Engineer: The target is an HNH nuclease domain-containing protein from the Sinorhizobium/Ensifer group.

Target sequence: MRHYNGRCVVSNFAVAEVLEAAHIVPFSEDTQLRDDPRNGLLLRRDLHSLFDALMLSIHHKTGQLHVAPVLDNSPYSKLKGKVIRHFADRQLLKTHFQVFANKWSMEL

Starting nanobody, numbered sequentially: QVQLVESGGGLVQAGGSLRLSCGASGTIDLILRMGWYRQASGKQRELVASINVLRRPDYADSVKGRFTISRDNAKNTVYLQMNSLKPEDTAVYYCKAIVVQSLEEYDYWGQGTQVTVSS

Modelled complex:
Amino acid sequence: MRHYNGRCVVSNFAVAEVLEAAHIVPFSEDTQLRDDPRNGLLLRRDLHSLFDALMLSIHHKTGQLHVAPVLDNSPYSKLKGKVIRHFADRQLLKTHFQVFANKWSMEL
Amino acid sequence: QVQLVESGGGLVQAGGSLRLSCGASGTIDLILRMGWYRQASGKQRELVASINVLRRPDYADSVKGRFTISRDNAKNTVYLQMNSLKPEDTAVYYCKAIVVQSLEEYDYWGQGTQVTVSS
């Protein structure tokens, strides 16, 4: 949370009551991995839920937000392509993005 | 699914060194943590050293300063450099990996490699 100045990396919302630390990959009781900012993103609750459900992902090289096709008729579709500033590890983001892309049959 | 293959065990005199390797193959999206456990005859299996995907190590107190764990994420391989070996380090050393497959976690174990330290 502190590395992100109390703001959602996607929406820039700063209302702490609706912000959550999202983990990019599971941490298997590894407190070092749980607490490392390179495995985390600060997200508004609804965006956190979509990220965990593989309906949002961040490309590891470009930083661009990808949105699943199932959300094309939602307000979330307007987030497509937004460049996200983050401190996350590229390999962890790559893992999340690869699983996301495979789920929706998208190009890697 | 995932196979862990250990190598580098053997017989060594006290004060000597060995290097263990464990390579992981199979369906792997990411390895969250790899490490080494050991089981001496008549004792319970204990953690020796492990290292997470971000290369943060954890060591048993009994091996700190003597053993060094490292990993090569590109090769899905973990290494344990064991220096200043003592007879009490004699055990079967097992590789363990915690693997992500479709963002689900799974534990895998190797078959073990014998390390014997003679006095």

Analyst: All structures and effects on binding here are model predictions, with no experiment behind them.

Engineer: What does L32H+L54I+V100F+E105I do to the nanobody?

Analyst: It scores below the starting design, which remains our template. Originally, Leu32 in CDR1 rests on target Val25 and Pro26, while Leu54 in CDR2 nestles among target Leu33, Asp36, Arg38, Asp89 and Leu92. The variant has no reliable placement, so its contacts cannot be read.

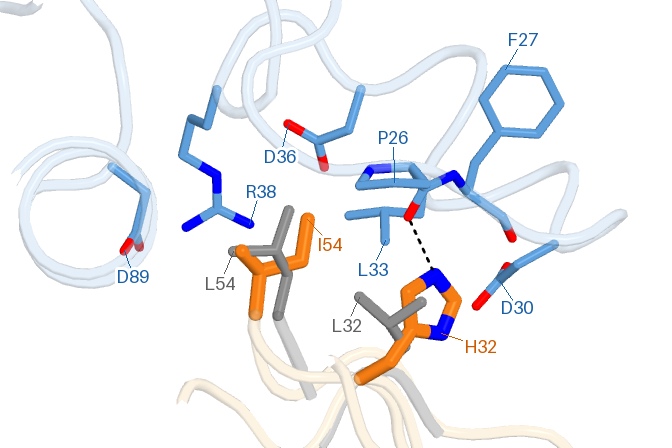
L54I and L32H near target Pro26, Leu33 and Arg38, with old side chains gray, new ones orange and target residues blue. Throughout, dashed lines are the polar contacts of just the one model drawn; the text follows the consensus of the predictions, so the two can differ.

Engineer: And L32D+R56F+I98L+S102E?

Analyst: The calculation disfavors it, and its pose is uncertain. Aspartate puts charge where Leu32 meets a nonpolar surface, and phenylalanine cannot keep CDR2 Arg56's salt bridge to target Asp36. Neither is isolated as the cause.

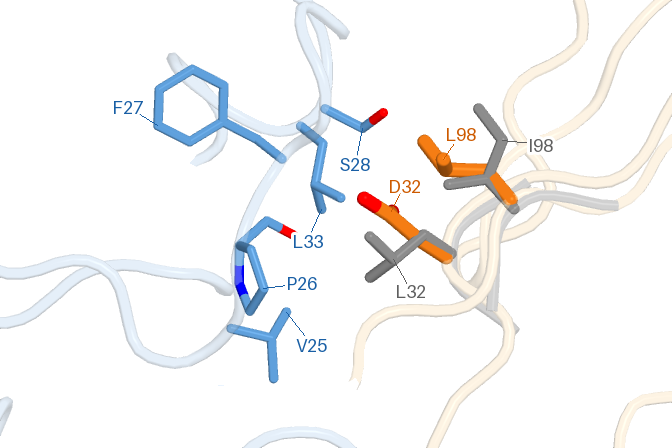
L32D and I98L, overlaid on the template's pose, near target Val25, Pro26 and Ser28.

Engineer: What about L32I+R33G+N52H+S102Y?

Analyst: It is inferior by the score, with no dependable pose. Glycine removes the salt bridge from CDR1 Arg33 to target Asp30, a plausible cost. Binder positions 52 and 102, which only graze the target, also gain rings.

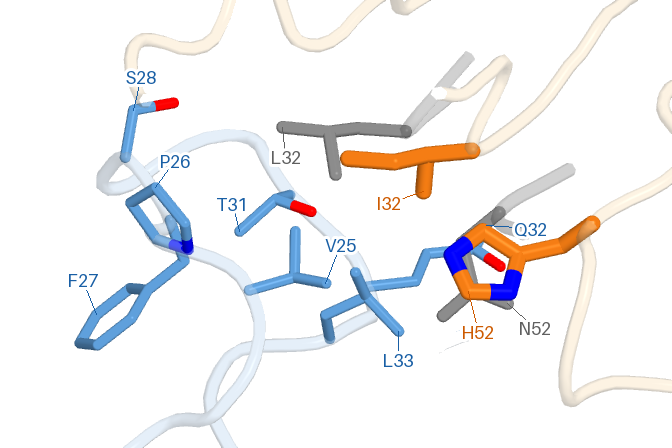
L32I and N52H near target Pro26, Gln32 and Leu33.

Engineer: How does L32K+N52Y+L103Y+E105N fare?

Analyst: It scores below the template and cannot be placed confidently. In the template's CDR3, Leu103 lies against the target's Leu54 and Val99, and Glu105 hydrogen-bonds to target Ser28. Tyrosine may fit that nonpolar patch poorly, though other mutations accompany it.

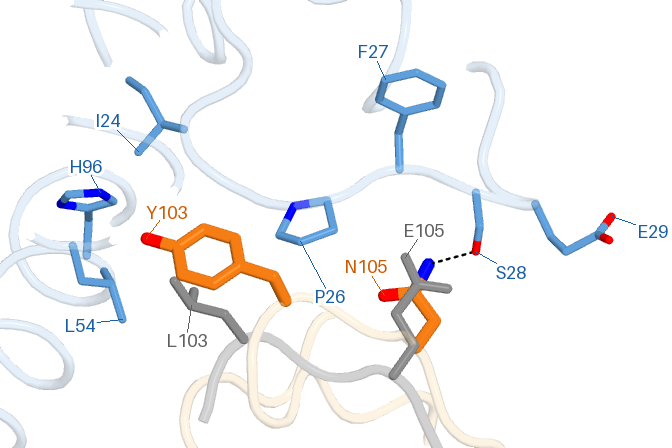
L103Y and E105N near target Pro26, Ser28 and Leu54.

Engineer: And V53I+I98T+V100I+L103N?

Analyst: This is disfavored too, its position unresolved. Val53 in CDR2 contacts target Leu33 and Leu92, and isoleucine adds bulk there. Threonine and asparagine make CDR3 more polar, possibly weakening its packing.

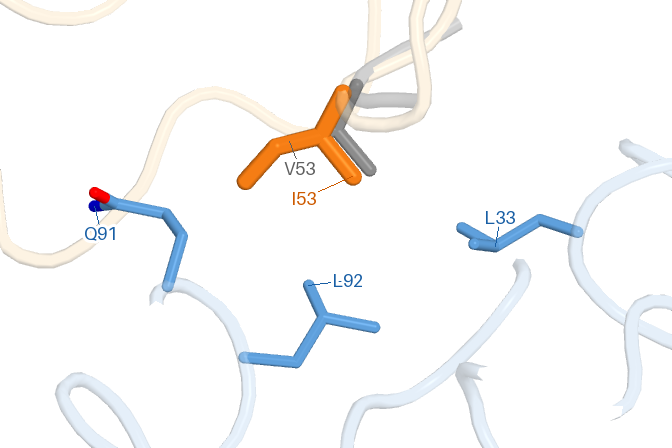
V53I beside target Leu33, Gln91 and Leu92.

Engineer: What happens with just V53S+L103N?

Analyst: The pair is inferior by the score and yields no trustworthy pose. Both mutations put polar groups against hydrophobic target residues, probably giving up water without gaining hydrogen-bond partners.

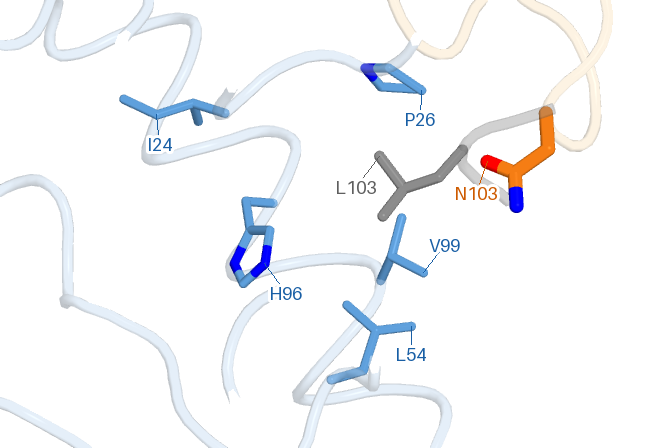
L103N near target Leu54, His96 and Val99.

Engineer: How about N52D+L54I?

Analyst: The calculation disfavors it, leaving the placement unclear. Asp52 would bring negative charge near target Asp30. Isoleucine branches closer to the backbone than leucine and may not suit binder Leu54's pocket.

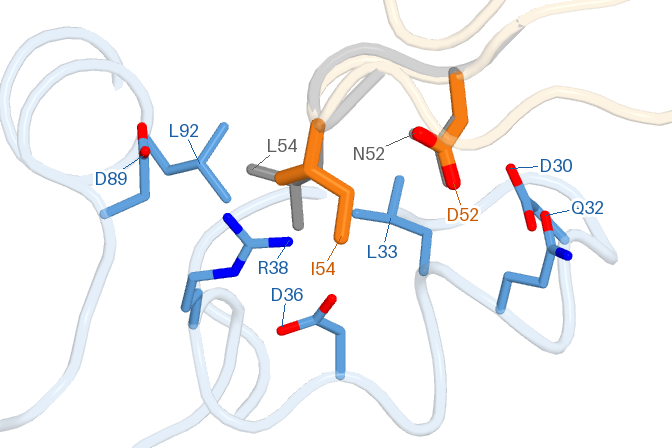
L54I and N52D, overlaid on the template's pose, near target Asp30, Leu33 and Leu92.

Engineer: And L54E+E105Q?

Analyst: It scores below the template, again without a settled pose. Glu54 might pair with target Arg38, but would also face Asp36, Asp89 and the pocket's leucines. That seems unfavorable, although E105Q could contribute.

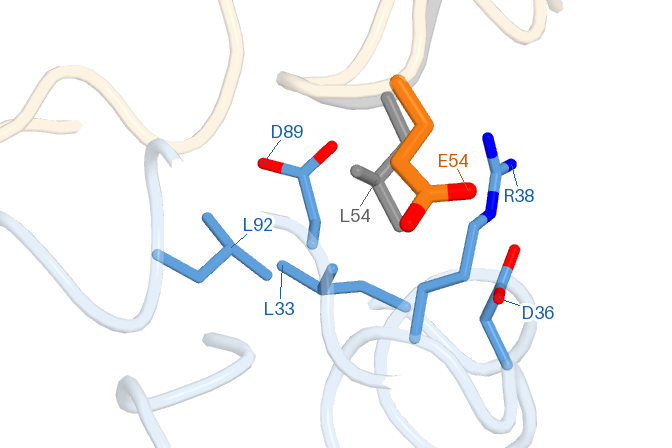
L54E, overlaid on the template's pose, among target Asp36, Arg38 and Asp89.

Engineer: What does L32I+R56N give?

Analyst: It is superior by the score and becomes the template. Ile32 packs against target Phe27 instead of Val25 and Pro26. Asn56 keeps the contact with target Gln32 but loses the Asp36 salt bridge, so that bridge appears dispensable. L32I also appeared in a disfavored variant, and neither mutation can claim the gain alone.

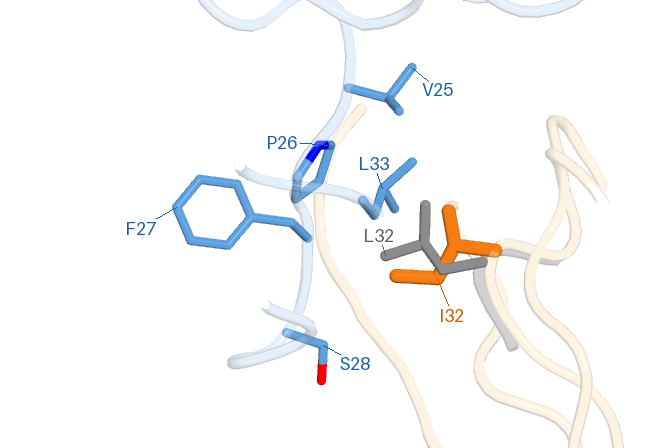
L32I near target Val25, Pro26 and Phe27.

Engineer: On that template, what about P57T+D58R+Q101N+L103M?

Analyst: The calculation favors it, and all these mutations carry forward. In CDR2, Pro57 only brushes target Gln32, whereas Thr57 makes a backbone hydrogen bond to it. Arg58 hydrogen-bonds to target Thr31 and Gln32, where Asp58 had no stable contact.

Flexible Met103 trades the target's Leu54 for helix residues Thr95 and His96, keeping Val99. Position 101 stays unengaged, and Ile98 leaves target Ser28. The new bonds and packing plausibly share the credit.

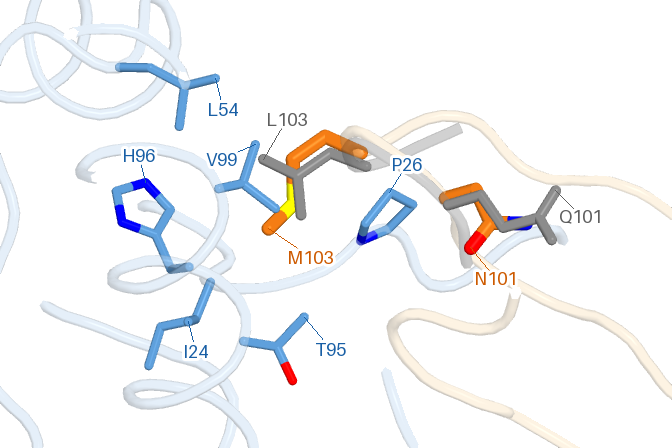
L103M and Q101N with target Thr95, His96 and Val99.

Engineer: And I32L+L54I+I98L+S102N?

Analyst: It scores far below the template and has no reliable pose. Template Ile32 contacts target Phe27 and Leu33, while binder Leu54 fills its pocket and makes a backbone hydrogen bond to target Arg38. The leucine and isoleucine swaps preserve hydrophobicity, suggesting that shape matters.

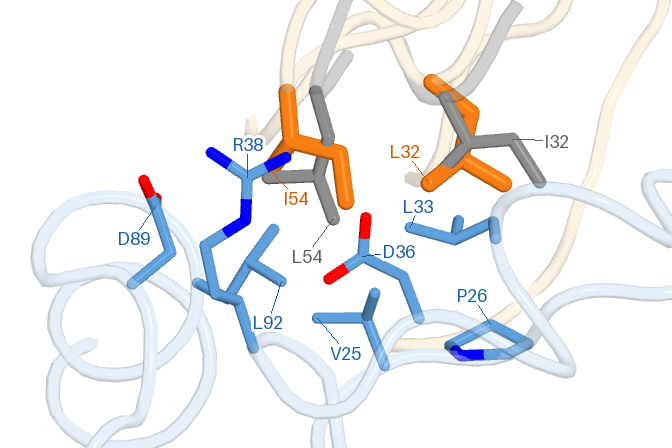
L54I and I32L near target Pro26, Leu33 and Arg38.

Engineer: How does N56D+R58F+V100F+S102V compare?

Analyst: It is inferior by the score. Asp56 still touches target Gln32 but sits near the like-charged Asp36, and Phe58 loses arginine's hydrogen bonds. In CDR3, Phe100 extends valine's Pro26 contact to target Val25 and Thr95, while Val102 disengages and Met103 shifts off Thr95 and His96. Repulsion and lost bonds may outweigh the added packing.

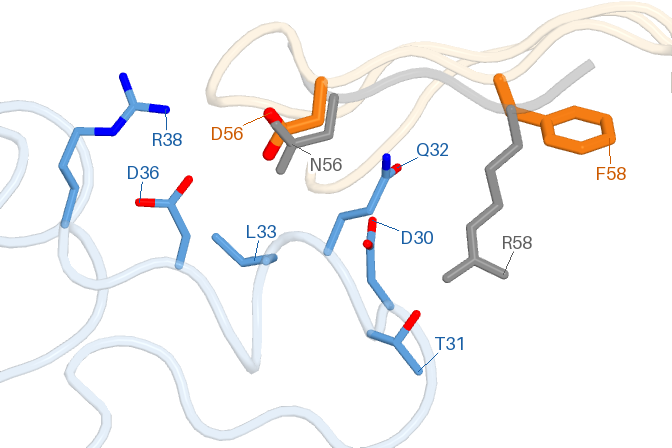
N56D and R58F near target Thr31, Gln32 and Asp36.

Engineer: What about V100L+E105G?

Analyst: This scores above the template and replaces it. Leu100 packs on target Val25 instead of Pro26. Gly105 gives up glutamate's hydrogen bonds to target Ser28 and merely grazes Phe27, which binder Ile98 now contacts. Binder Leu30, Ile32 and Met103 lose some packing, so the contacts do not clearly explain the gain. Glycine may let CDR3 settle differently.

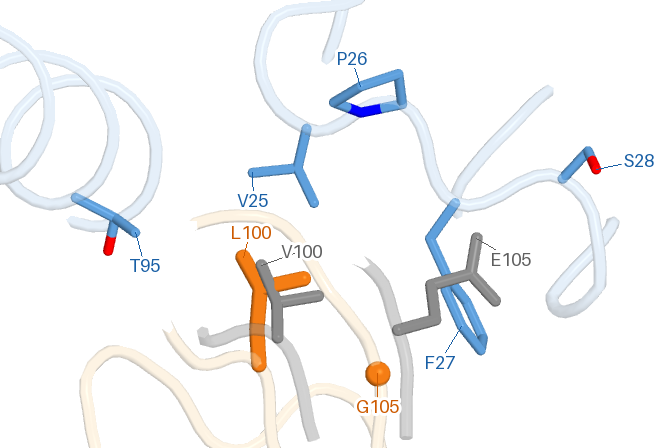
E105G and V100L near target Val25, Phe27 and Ser28.

Engineer: And R33Y+L54K+N56A+I98R?

Analyst: The calculation strongly disfavors it, and no convincing pose emerges. Tyrosine cannot reproduce Arg33's salt bridge to target Asp30. Charges also replace binder Leu54 in its pocket and Ile98 against target Phe27, while alanine shortens the side chain facing target Gln32. Any could contribute.

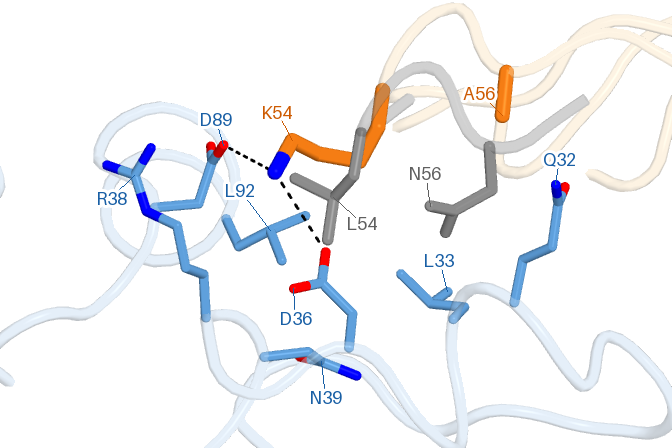
L54K and N56A near target Gln32, Asp36 and Arg38.

Engineer: What does L30M+R33L do?

Analyst: It is inferior by the score. In CDR1, Met30 keeps leucine's contact with target Thr95 and exchanges Gln91 for Leu92. Binder Leu33 hardly reaches target Asp30, losing arginine's salt bridge and its hydrogen bond to target Gln32. Ile32 and Ile98 both leave target Phe27. These losses probably outweigh new packing elsewhere.

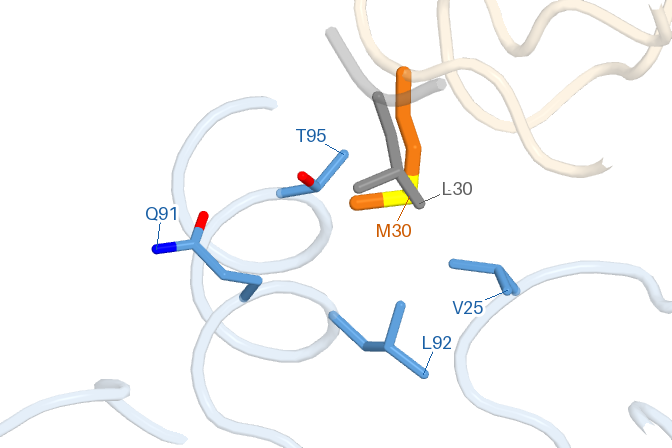
L30M near target Gln91, Leu92 and Thr95.

Engineer: How about I32Y+I98W?

Analyst: It scores far below the template. Tyr32 keeps target Phe27 and also reaches Asp30 and Leu33, but Trp98 loses isoleucine's Phe27 contact and finds no lasting replacement. Binder Val53 also leaves target Leu92. The large rings may disturb how the loops sit.

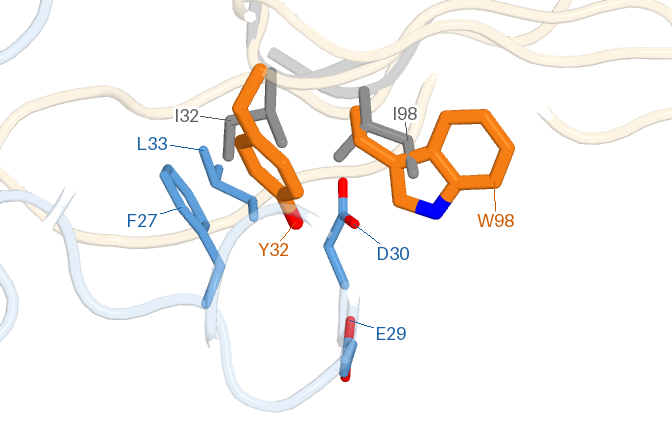
I32Y and I98W near target Phe27, Asp30 and Leu33.

Engineer: And R58N+S102R?

Analyst: It is about level by the score, so the template stays. Arg58's hydrogen bond to target Thr31 and packing on Gln32 give way to a hydrogen bond from Asn58 to Gln32. Arg102, like serine, only skims target Val99. Hydrogen bonding at position 58 may matter more than charge.

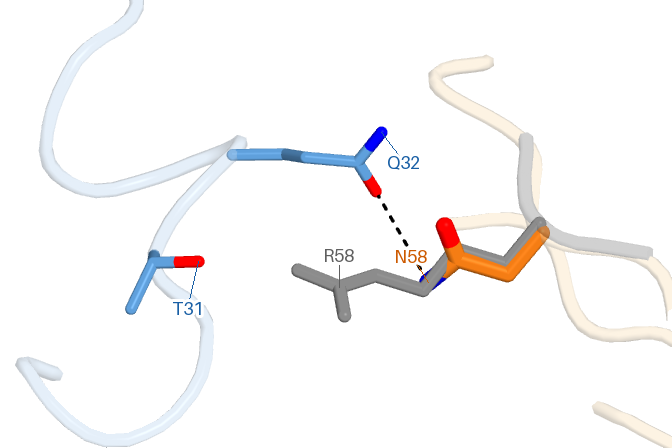
R58N beside target Thr31 and Gln32.

Engineer: Which design is best overall?

Analyst: The template carrying L32I+R56N+P57T+D58R+V100L+Q101N+L103M+E105G. It scores far above the start, with a confidently predicted interface.

Final sequence: QVQLVESGGGLVQAGGSLRLSCGASGTIDLIIRMGWYRQASGKQRELVASINVLRNTRYADSVKGRFTISRDNAKNTVYLQMNSLKPEDTAVYYCKAIVLNSMEGYDYWGQGTQVTVSS

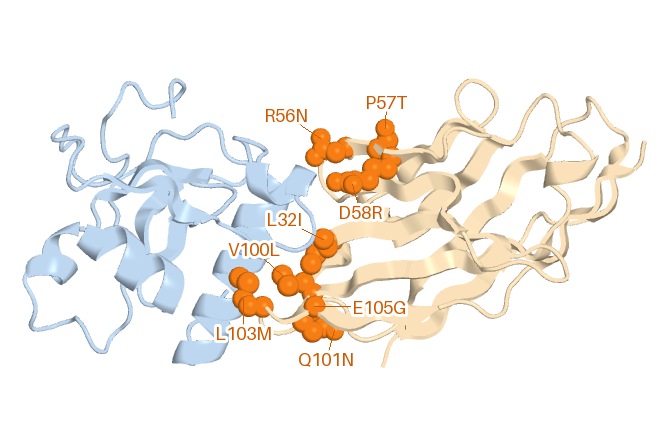
The whole final complex, with the target pale blue, the binder pale orange and side chains that differ from the start as orange spheres.

Engineer: What does this target want from a binder?

Analyst: The predictions favor moderately sized nonpolar side chains at the packing sites. Binder Leu54 sits among target Leu33, Asp36, Arg38, Asp89 and Leu92, and every variant replacing it scores lower. Val53 also meets Leu92, and Leu30 meets Gln91 and Thr95. Ile32 and Ile98 cover target Phe27, Leu100 covers Val25, and Met103 lies on His96 and Val99.

Around target Asp30, Thr31 and Gln32, they favor polar partners: Arg33 for the salt bridge, Asn52 and a backbone contact at Thr57 for hydrogen bonds, neutral Asn56, and arginine or asparagine at 58. Glycine suits position 105 alongside Leu100.

They disfavor charged or small polar residues at the packing sites, large rings at 32 and 98 together, an acid facing target Asp36, and losing Arg33. Because the mutations come in groups, each preference remains an inference.